# Side-chain swaps in an antibody Fv against a PqqD family protein

The target is an HPr-rel-A system PqqD family protein from Betaproteobacteria.

Target sequence, whose residues carry no prefix: MKWQVIPDQVVNCCSWDDEFVFYNKLSGDTHLLDSTATQILLELRQSPLNVLSLTEVLAPRLQAKMVTYEEFFFQIEHLLNELNTLGLIEFS

Starting Fv, with heavy (H:) and light (L:) chains each numbered sequentially: VH: EVKLEESGGGLVQPGGSMKLSCVASGFTFNDYLMNWVRQSPEKGLEWVAEIFILGGKVGTHYAESVKGRFTISRDDSKSSVYLQMNNLRPEDTGIYYCTRYDSSAFDYWGQGTLVTVSA VL: DIVLTQSPASLAVSLGQRATISCRASESDKKSLTTVVNWFQQKPGQPPKLLIYSTSNLASGVPARFSGSGSGTDFSLNIHPMEEDDIAMYFCQQRLKRIITFGGGTKLEIK

Folding the sequences together gives this model.
Amino acid sequence: MKWQVIPDQVVNCCSWDDEFVFYNKLSGDTHLLDSTATQILLELRQSPLNVLSLTEVLAPRLQAKMVTYEEFFFQIEHLLNELNTLGLIEFS
Amino acid sequence: EVKLEESGGGLVQPGGSMKLSCVASGFTFNDYLMNWVRQSPEKGLEWVAEIFILGGKVGTHYAESVKGRFTISRDDSKSSVYLQMNNLRPEDTGIYYCTRYDSSAFDYWGQGTLVTVSA
Amino acid sequence: DIVLTQSPASLAVSLGQRATISCRASESDKKSLTTVVNWFQQKPGQPPKLLIYSTSNLASGVPARFSGSGSGTDFSLNIHPMEEDDIAMYFCQQRLKRIITFGGGTKLEIK
Repeated sequence: MKWQVIPDQVVNCCSWDDEFVFYNKLSGDTHLLDSTATQILLELRQSPLNVLSLTEVLAPRLQAKMVTYEEFFFQIEHLLNELNTLGLIEFS
Repeated sequence: EVKLEESGGGLVQPGGSMKLSCVASGFTFNDYLMNWVRQSPEKGLEWVAEIFILGGKVGTHYAESVKGRFTISRDDSKSSVYLQMNNLRPEDTGIYYCTRYDSSAFDYWGQGTLVTVSA
Repeated sequence: DIVLTQSPASLAVSLGQRATISCRASESDKKSLTTVVNWFQQKPGQPPKLLIYSTSNLASGVPARFSGSGSGTDFSLNIHPMEEDDIAMYFCQQRLKRIITFGGGTKLEIK
């Protein structure tokens, strides 16, 4: 199974400092996402990915010097659950 | 179609050893965390071990109850996961499922293989 | 260290009525991570089947009469209306980093 952005319902409207504002058409909610959550959402808009694939893609760009790949994996998993709770992503 | 097929279960004496196998098909094997979960009437579902590849390295996690006795391994060329079980105890008795973990869910399970540890 | 306590251990519900199964996570994830649970259905002679992921999301092919809710340490699975096909064991499950824990299970029957 893979995560995907909920089809046709999530629109980004503005950005600054590698953060984006996202609008959910179904809920009417607006979300400001930090840099890591924004990058997750942008990758999932391009194609559905699972947590391992997201970690492999994002770690070279975003990994802090004191964070292992495994620790980053758990951070990504946590953020995926948050994005799902916000109504932005689902399993594909 | 995703499929997971376990094998290698049977009867074994306490203190004995056994190796379980799981053959996976229908998905890109390296993209997932592969797991063993066991089930007994007494303890219900109990996670046992996990194996994955991340950053070019093999990672493993073990339940505390099996640490030091069980070893999970993989053979990517065969899309297979193994569980080497040593120094088996009666409380290790149960149905052992191979299951795939993705993000926050165990989304596919095999049919299980029965392990009985008894004199 | 994490314990998932399901209640009740056994539940009988009349056809068409609401079944509610509770799952409580042991206190103190001091790392302030958001906690979610998954729910599994298991029928006799079969492996567990994913019903609900990430607390409230229906897995593919799961009927809309199933729903999940909760936050923090308290989670529930609801089935409404109850149907004969829903006779099964139900398990909650949680992951906190390396630790993966299942609830003790709830047996659901027709009253």

All structures and binding effects here are computed predictions, not experimental findings.

## Round 1

H:serine 103 to aspartate is paired with L:lysine 97 to threonine. In the starting design, the first template, H:Ser103 hydrogen-bonds to Trp3 and rests against Trp3, Val51 and Phe91, while L:Lys97 touches Phe74.

Predicted affinity worsens, and the template stays. The variant cannot be placed reliably on the target. Burying a charge among nonpolar side chains may be costly, though neither swap is tested alone.

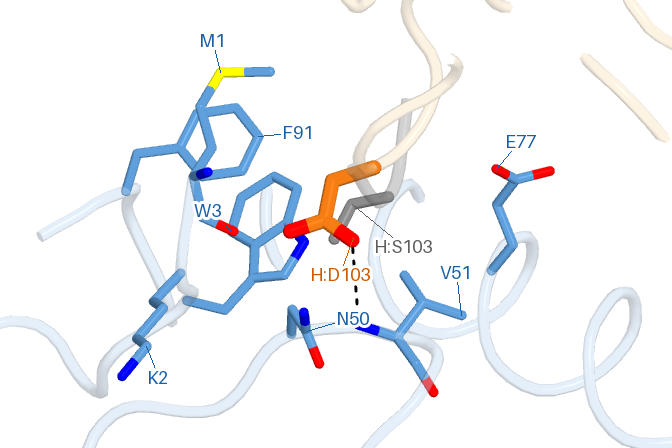
H:serine 103 to aspartate near Trp3, Val51 and Phe91, with the old side chain gray, the new one orange and target residues blue. Here and below, any dashes link polar atoms that lie close in one sampled model; a bond that most other predictions lack is treated as absent in the text.

## Round 2

H:serine 103 to asparagine comes with H:serine 104 to glycine. These CDR-H3 serines hydrogen-bond to Trp3 and Asn81, respectively.

Binding rises, per the model, and the variant becomes the template. H:Asn103 keeps the Trp3 bond and Phe91 contact, while H:Gly104 only grazes Glu77. The Fv shifts, bringing H:Leu33 against Phe74 and both H:Phe52 and H:Leu54 against Glu70, while giving up contacts at Asn50, Leu52 and Thr55. A neutral amide appears to suit the Trp3 site, although the shift may also contribute.

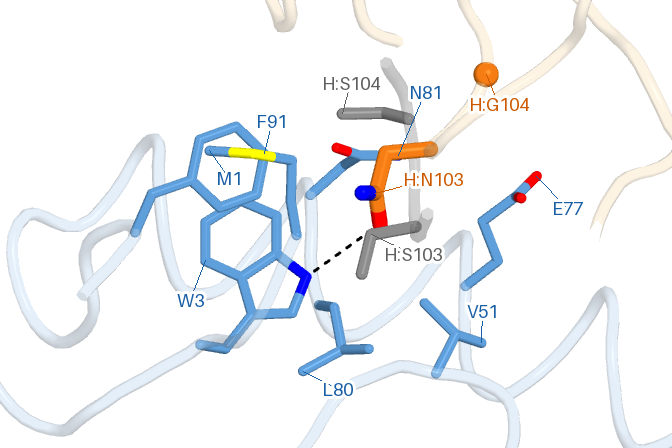
H:serine 103 to asparagine and H:serine 104 to glycine, near Trp3, Glu77, Asn81 and Phe91.

## Round 3

The swaps are H:tyrosine 101 to histidine and H:glycine 104 to serine. H:Tyr101 lies against Glu77 and hydrogen-bonds to it, whereas H:Gly104 scarcely reaches it.

The result is a far worse predicted binder, and the template is kept. No dependable pose emerges. The shorter histidine may be unable to reproduce the tyrosine hydroxyl's bond to Glu77.

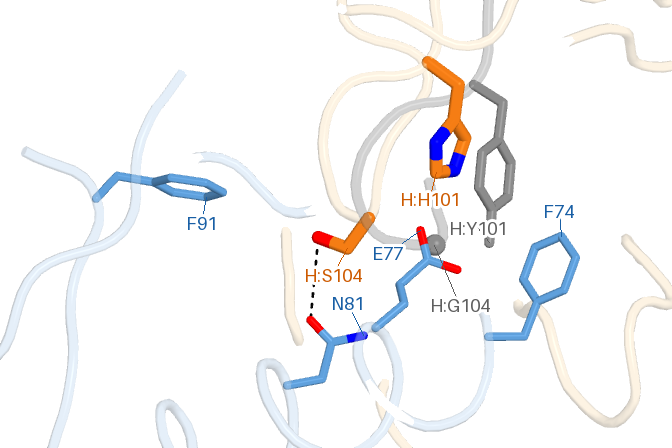
H:tyrosine 101 to histidine and H:glycine 104 to serine, near Phe74, Glu77 and Asn81.

## Round 4

H:lysine 57 to glutamate accompanies H:asparagine 103 to aspartate. H:Lys57 has no lasting target contact, while H:Asn103 bonds to Trp3 and touches Phe91.

The pair is predicted to weaken binding greatly and is dropped. Its placement is uncertain. Both variants containing H:Asp103 fare poorly, suggesting that this aromatic patch disfavors a negative charge even on a side chain shaped like asparagine.

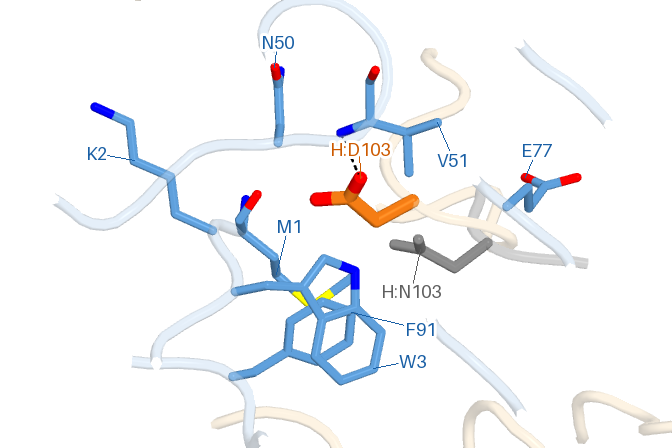
H:asparagine 103 to aspartate, near Trp3, Val51 and Phe91.

## Round 5

This round combines H:phenylalanine 106 to leucine with L:tyrosine 53 to arginine. H:Phe106 makes no consistent target contact, and the framework residue L:Tyr53 leans on Phe91.

With these swaps, the Fv is expected to bind better, and both enter the template. L:Arg53 spans Met1 and Phe91, H:Asn103 gains a bond to the Met1 backbone, and L:Asn57 meets Phe91, although L:Ser54 loses its bond to Asn84. Arginine's long, flexible chain may cover this patch better. H:Leu106 still does not engage the target, but could act indirectly.

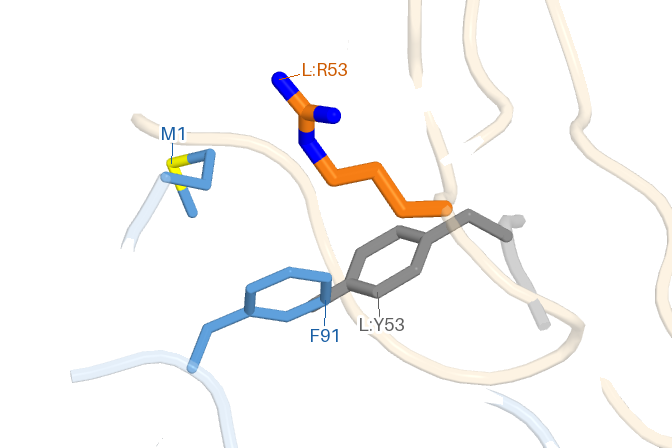
L:tyrosine 53 to arginine, beside Met1 and Phe91.

## Round 6

H:leucine 54 to alanine is paired with H:aspartate 102 to glycine. H:Leu54 nestles against Tyr69, Glu70 and Phe73, while H:Asp102 touches Met1 and hydrogen-bonds to its backbone.

Predicted affinity worsens sharply, so the template stands. The model settles on no clear pose. Trimming both side chains probably removes support at two separate sites, and glycine may also loosen CDR-H3.

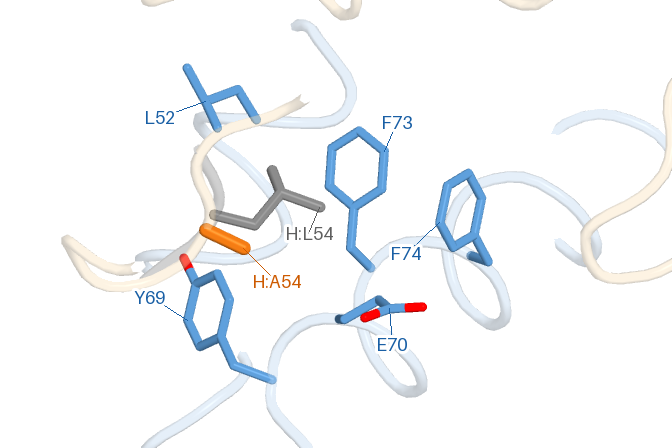
H:leucine 54 to alanine near Tyr69, Glu70 and Phe73, with the variant overlaid on the template's pose.

## Round 7

The swaps are H:asparagine 103 to tyrosine and L:leucine 33 to tyrosine. H:Asn103 hydrogen-bonds to Trp3 and the Met1 backbone, and the L:Leu33 backbone bonds to His78.

Modelled binding drops, and neither swap is kept. H:Tyr103 touches Trp3, Val51, Glu77, Leu80 and Phe91 and bonds to Asn81, while L:Tyr33 lies against His78 and Leu79. The broader contact may fail to repay the lost hydrogen bonds to Met1, Trp3 and His78.

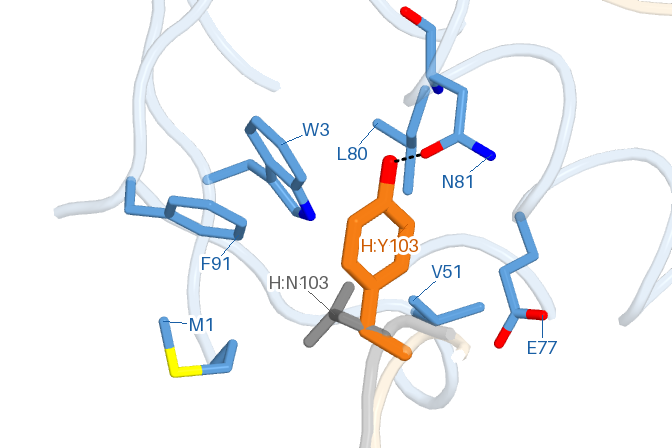
H:asparagine 103 to tyrosine, among Trp3, Val51, Glu77, Leu80, Asn81 and Phe91.

## Round 8

H:phenylalanine 52 to asparagine comes with L:leucine 33 to asparagine. H:Phe52 rests on Glu70, and L:Leu33 bonds to His78 through its backbone.

There is essentially no change in predicted binding, and the template stays. H:Asn52 hydrogen-bonds to Glu70, while L:Asn33 disengages from the target. New contacts of H:Leu54's neighbor on Glu70, H:His61, and of L:Thr34 with Glu82 may help offset the loss.

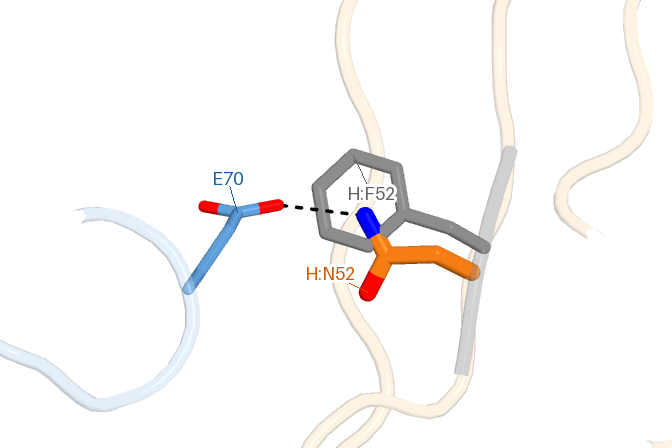
H:phenylalanine 52 to asparagine, beside Glu70.

## Round 9

H:glutamate 50 to tryptophan accompanies H:glycine 104 to valine. H:Glu50 brushes Phe74, and the H:Gly104 backbone hydrogen-bonds to Glu77 in this template.

The pair is computed to weaken binding severely and is discarded. H:Trp50 presses on Phe74, and H:Val104 meets Met1 and Phe91 instead of Glu77. The Fv moves, and H:Leu33 loses both Phe73 and Phe74. The added bulk probably displaces the binder from a more favorable position.

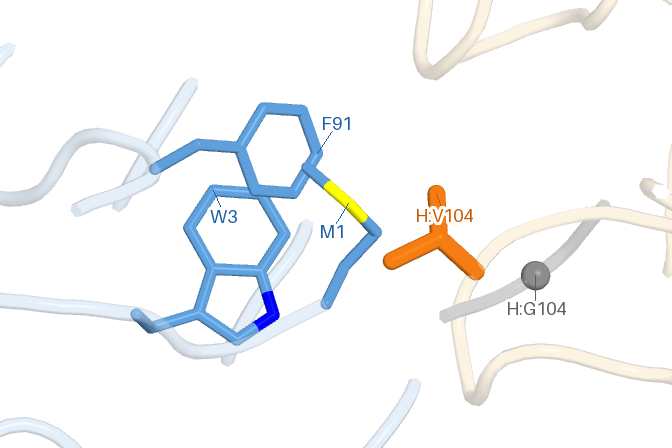
H:glycine 104 to valine near Met1, Trp3 and Phe91, with the template overlaid on the variant's pose.

## Round 10

This round combines H:glutamate 50 to tyrosine with L:asparagine 57 to phenylalanine. H:Glu50 lies at the edge of Phe74, while L:Asn57 bonds to Asn84 and touches Phe91.

With both swaps made, the Fv is expected to bind worse, and the template is retained. H:Tyr50 contacts Phe74 and bonds to Glu70, but H:His61 loses its own Glu70 bond. L:Phe57 covers Met1 and Phe91, yet its ring cannot bond to Asn84. The new rings seem to cost more in established contacts than they add.

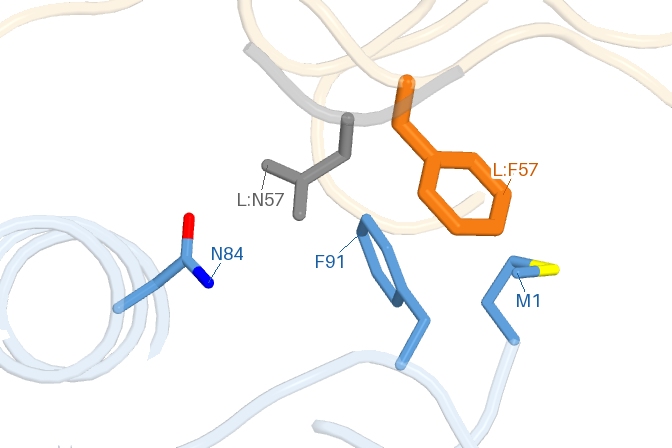
L:asparagine 57 to phenylalanine, near Met1, Asn84 and Phe91.

## Round 11

The swaps are H:aspartate 31 to glycine and H:aspartate 102 to asparagine. H:Asp31 sits against Leu52, and H:Asp102 bonds to the Met1 backbone.

Computed affinity worsens, and the template stays. H:Gly31 hardly reaches Leu52, H:Asn102 lets go of Met1, and H:Asn103 loses its Trp3 bond. The carboxylate of H:Asp102 may hold the loop at the target's amino terminus in a way that an amide does not.

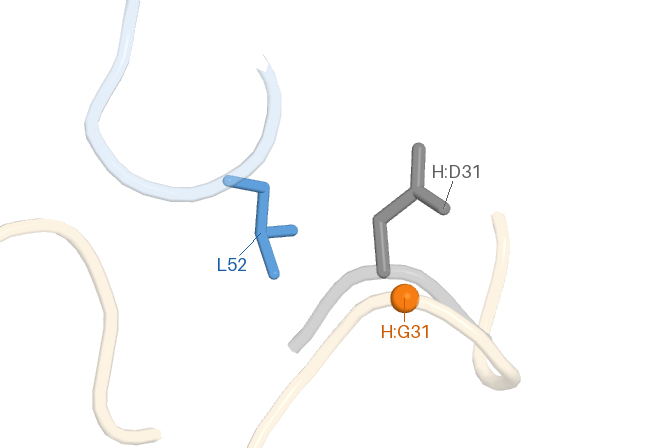
H:aspartate 31 to glycine, beside Leu52.

## Round 12

H:aspartate 102 to tyrosine is paired with L:valine 36 to asparagine. H:Asp102 touches and bonds to Met1, while L:Val36 contacts Asn81.

Binding falls, per the model, and the pair is set aside. H:Tyr102 keeps the Met1 bond and adds Phe91, while L:Asn36 leaves Asn81 and only skims His78. H:Asn103 trades its Met1 bond for one to Asn81, and L:Arg53 gains bonds to Asn81 and Asn84. These mixed changes do not readily explain the decline.

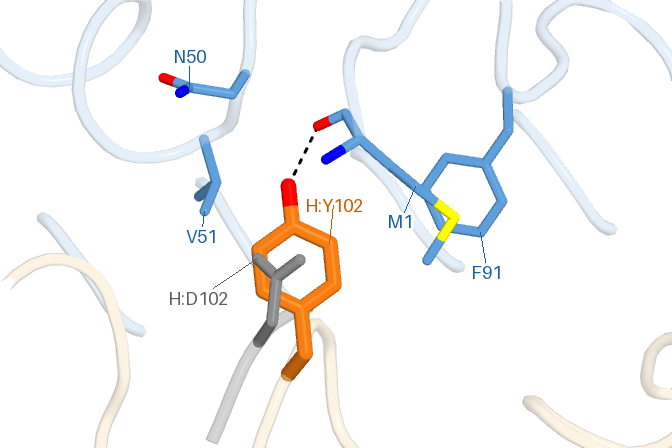
H:aspartate 102 to tyrosine, near Met1, Val51 and Phe91.

## Round 13

H:glutamate 50 to isoleucine comes with L:arginine 53 to methionine. H:Glu50 grazes Phe74, and L:Arg53 lies across Met1 and Phe91.

The variant is about as good a predicted binder as the template, which is kept. L:Met53 preserves both contacts, suggesting that a long, flexible chain matters more here than charge. H:Ile50 makes no stable target contact. L:Arg95 gains a salt bridge to Glu77, perhaps balancing the loss of H:Asn103's Met1 bond and Phe91 contact.

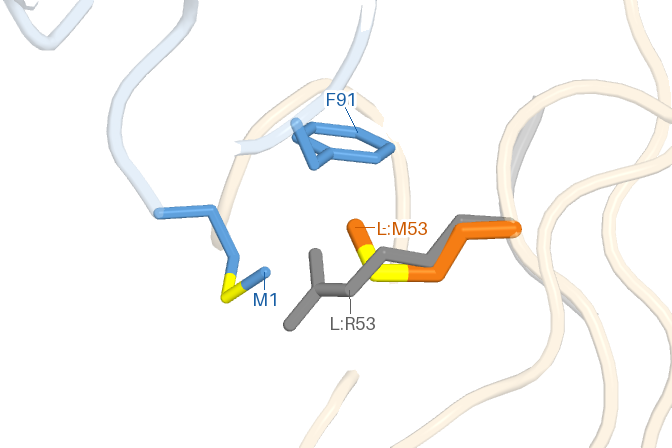
L:arginine 53 to methionine, beside Met1 and Phe91.

## Round 14

H:aspartate 31 to leucine accompanies H:glutamate 50 to asparagine. H:Asp31 rests on Leu52, and H:Glu50 just reaches Phe74.

The swaps are predicted to weaken binding greatly and are not carried forward. H:Leu31 only brushes Leu52, H:Asn50 has no persistent target contact, and L:Arg95 again pairs with Glu77. Such modest changes leave the size of the drop unexplained.

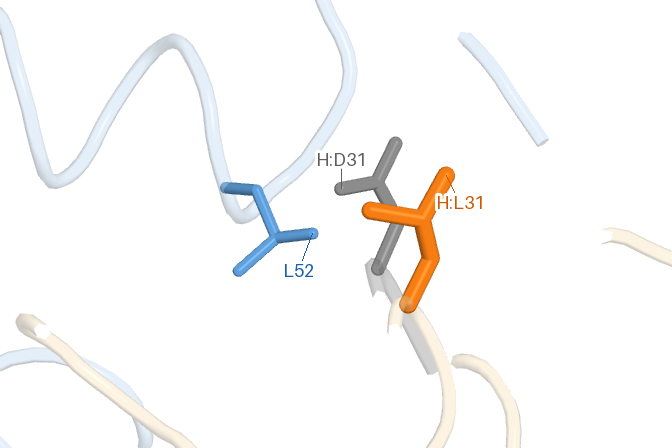
H:aspartate 31 to leucine, beside Leu52.

## Round 15

The swaps are H:glycine 104 to serine and L:serine 54 to glycine. The H:Gly104 backbone hydrogen-bonds to Glu77, and L:Ser54 bonds to Asn81.

With these swaps, the Fv is expected to bind better, and it becomes the template. H:Ser104 keeps the backbone bond, while L:Gly54 gives up Asn81 and lightly touches Asn84. The contacts do not account for the gain, which may reflect loop conformation. Since H:Ser104 is tolerated here, H:His101 is the likelier cause of the decline in round 3, although the templates differ.

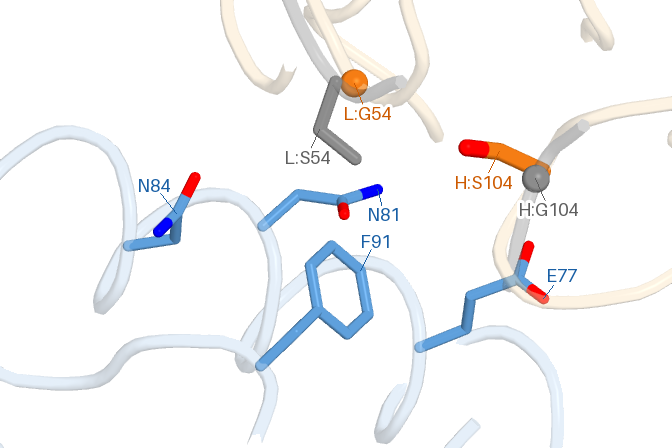
L:serine 54 to glycine and H:glycine 104 to serine, near Glu77, Asn81 and Asn84.

## Final design and target preferences

The round 15 variant is the best overall: VH: EVKLEESGGGLVQPGGSMKLSCVASGFTFNDYLMNWVRQSPEKGLEWVAEIFILGGKVGTHYAESVKGRFTISRDDSKSSVYLQMNNLRPEDTGIYYCTRYDNSALDYWGQGTLVTVSA VL: DIVLTQSPASLAVSLGQRATISCRASESDKKSLTTVVNWFQQKPGQPPKLLIRGTSNLASGVPARFSGSGSGTDFSLNIHPMEEDDIAMYFCQQRLKRIITFGGGTKLEIK

It is predicted to bind far better than the starting Fv, with a confidently modelled interface. It carries H:Asn103, H:Leu106, L:Arg53 and L:Gly54, while H:Ser104 is back to its starting identity.

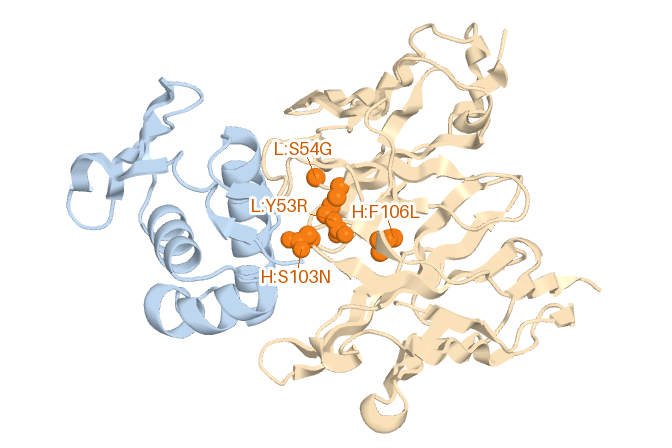
The final complex, with the target pale blue, the binder pale orange and side chains that differ from the start as orange spheres.

Because every swap has a partner, preferences at single positions are inferences. At the Met1, Trp3 and Phe91 patch, the predictions favor a compact, neutral hydrogen-bonding residue such as H:Asn103, with H:Asp102 bonding to the Met1 backbone. A long, flexible side chain such as L:Arg53 or L:Met53 covers the same patch, and the amide of L:Asn57 reaches Asn84.

Along the target's helix, they favor keeping H:Tyr101 on Glu77, and the nonpolar H:Leu33 and H:Leu54 on the Tyr69, Phe73 and Phe74 surface. H:His61 and L:Arg98 provide polar partners for Glu70. Nearby, H:Asp31 on Leu52 appears worth retaining, as does a small residue such as H:Ser104.

The predictions disfavor aspartate or tyrosine in place of H:Asn103, replacement of H:Asp102, and large aromatic rings in place of H:Glu50. They also argue against adding contact area at the expense of established hydrogen bonds.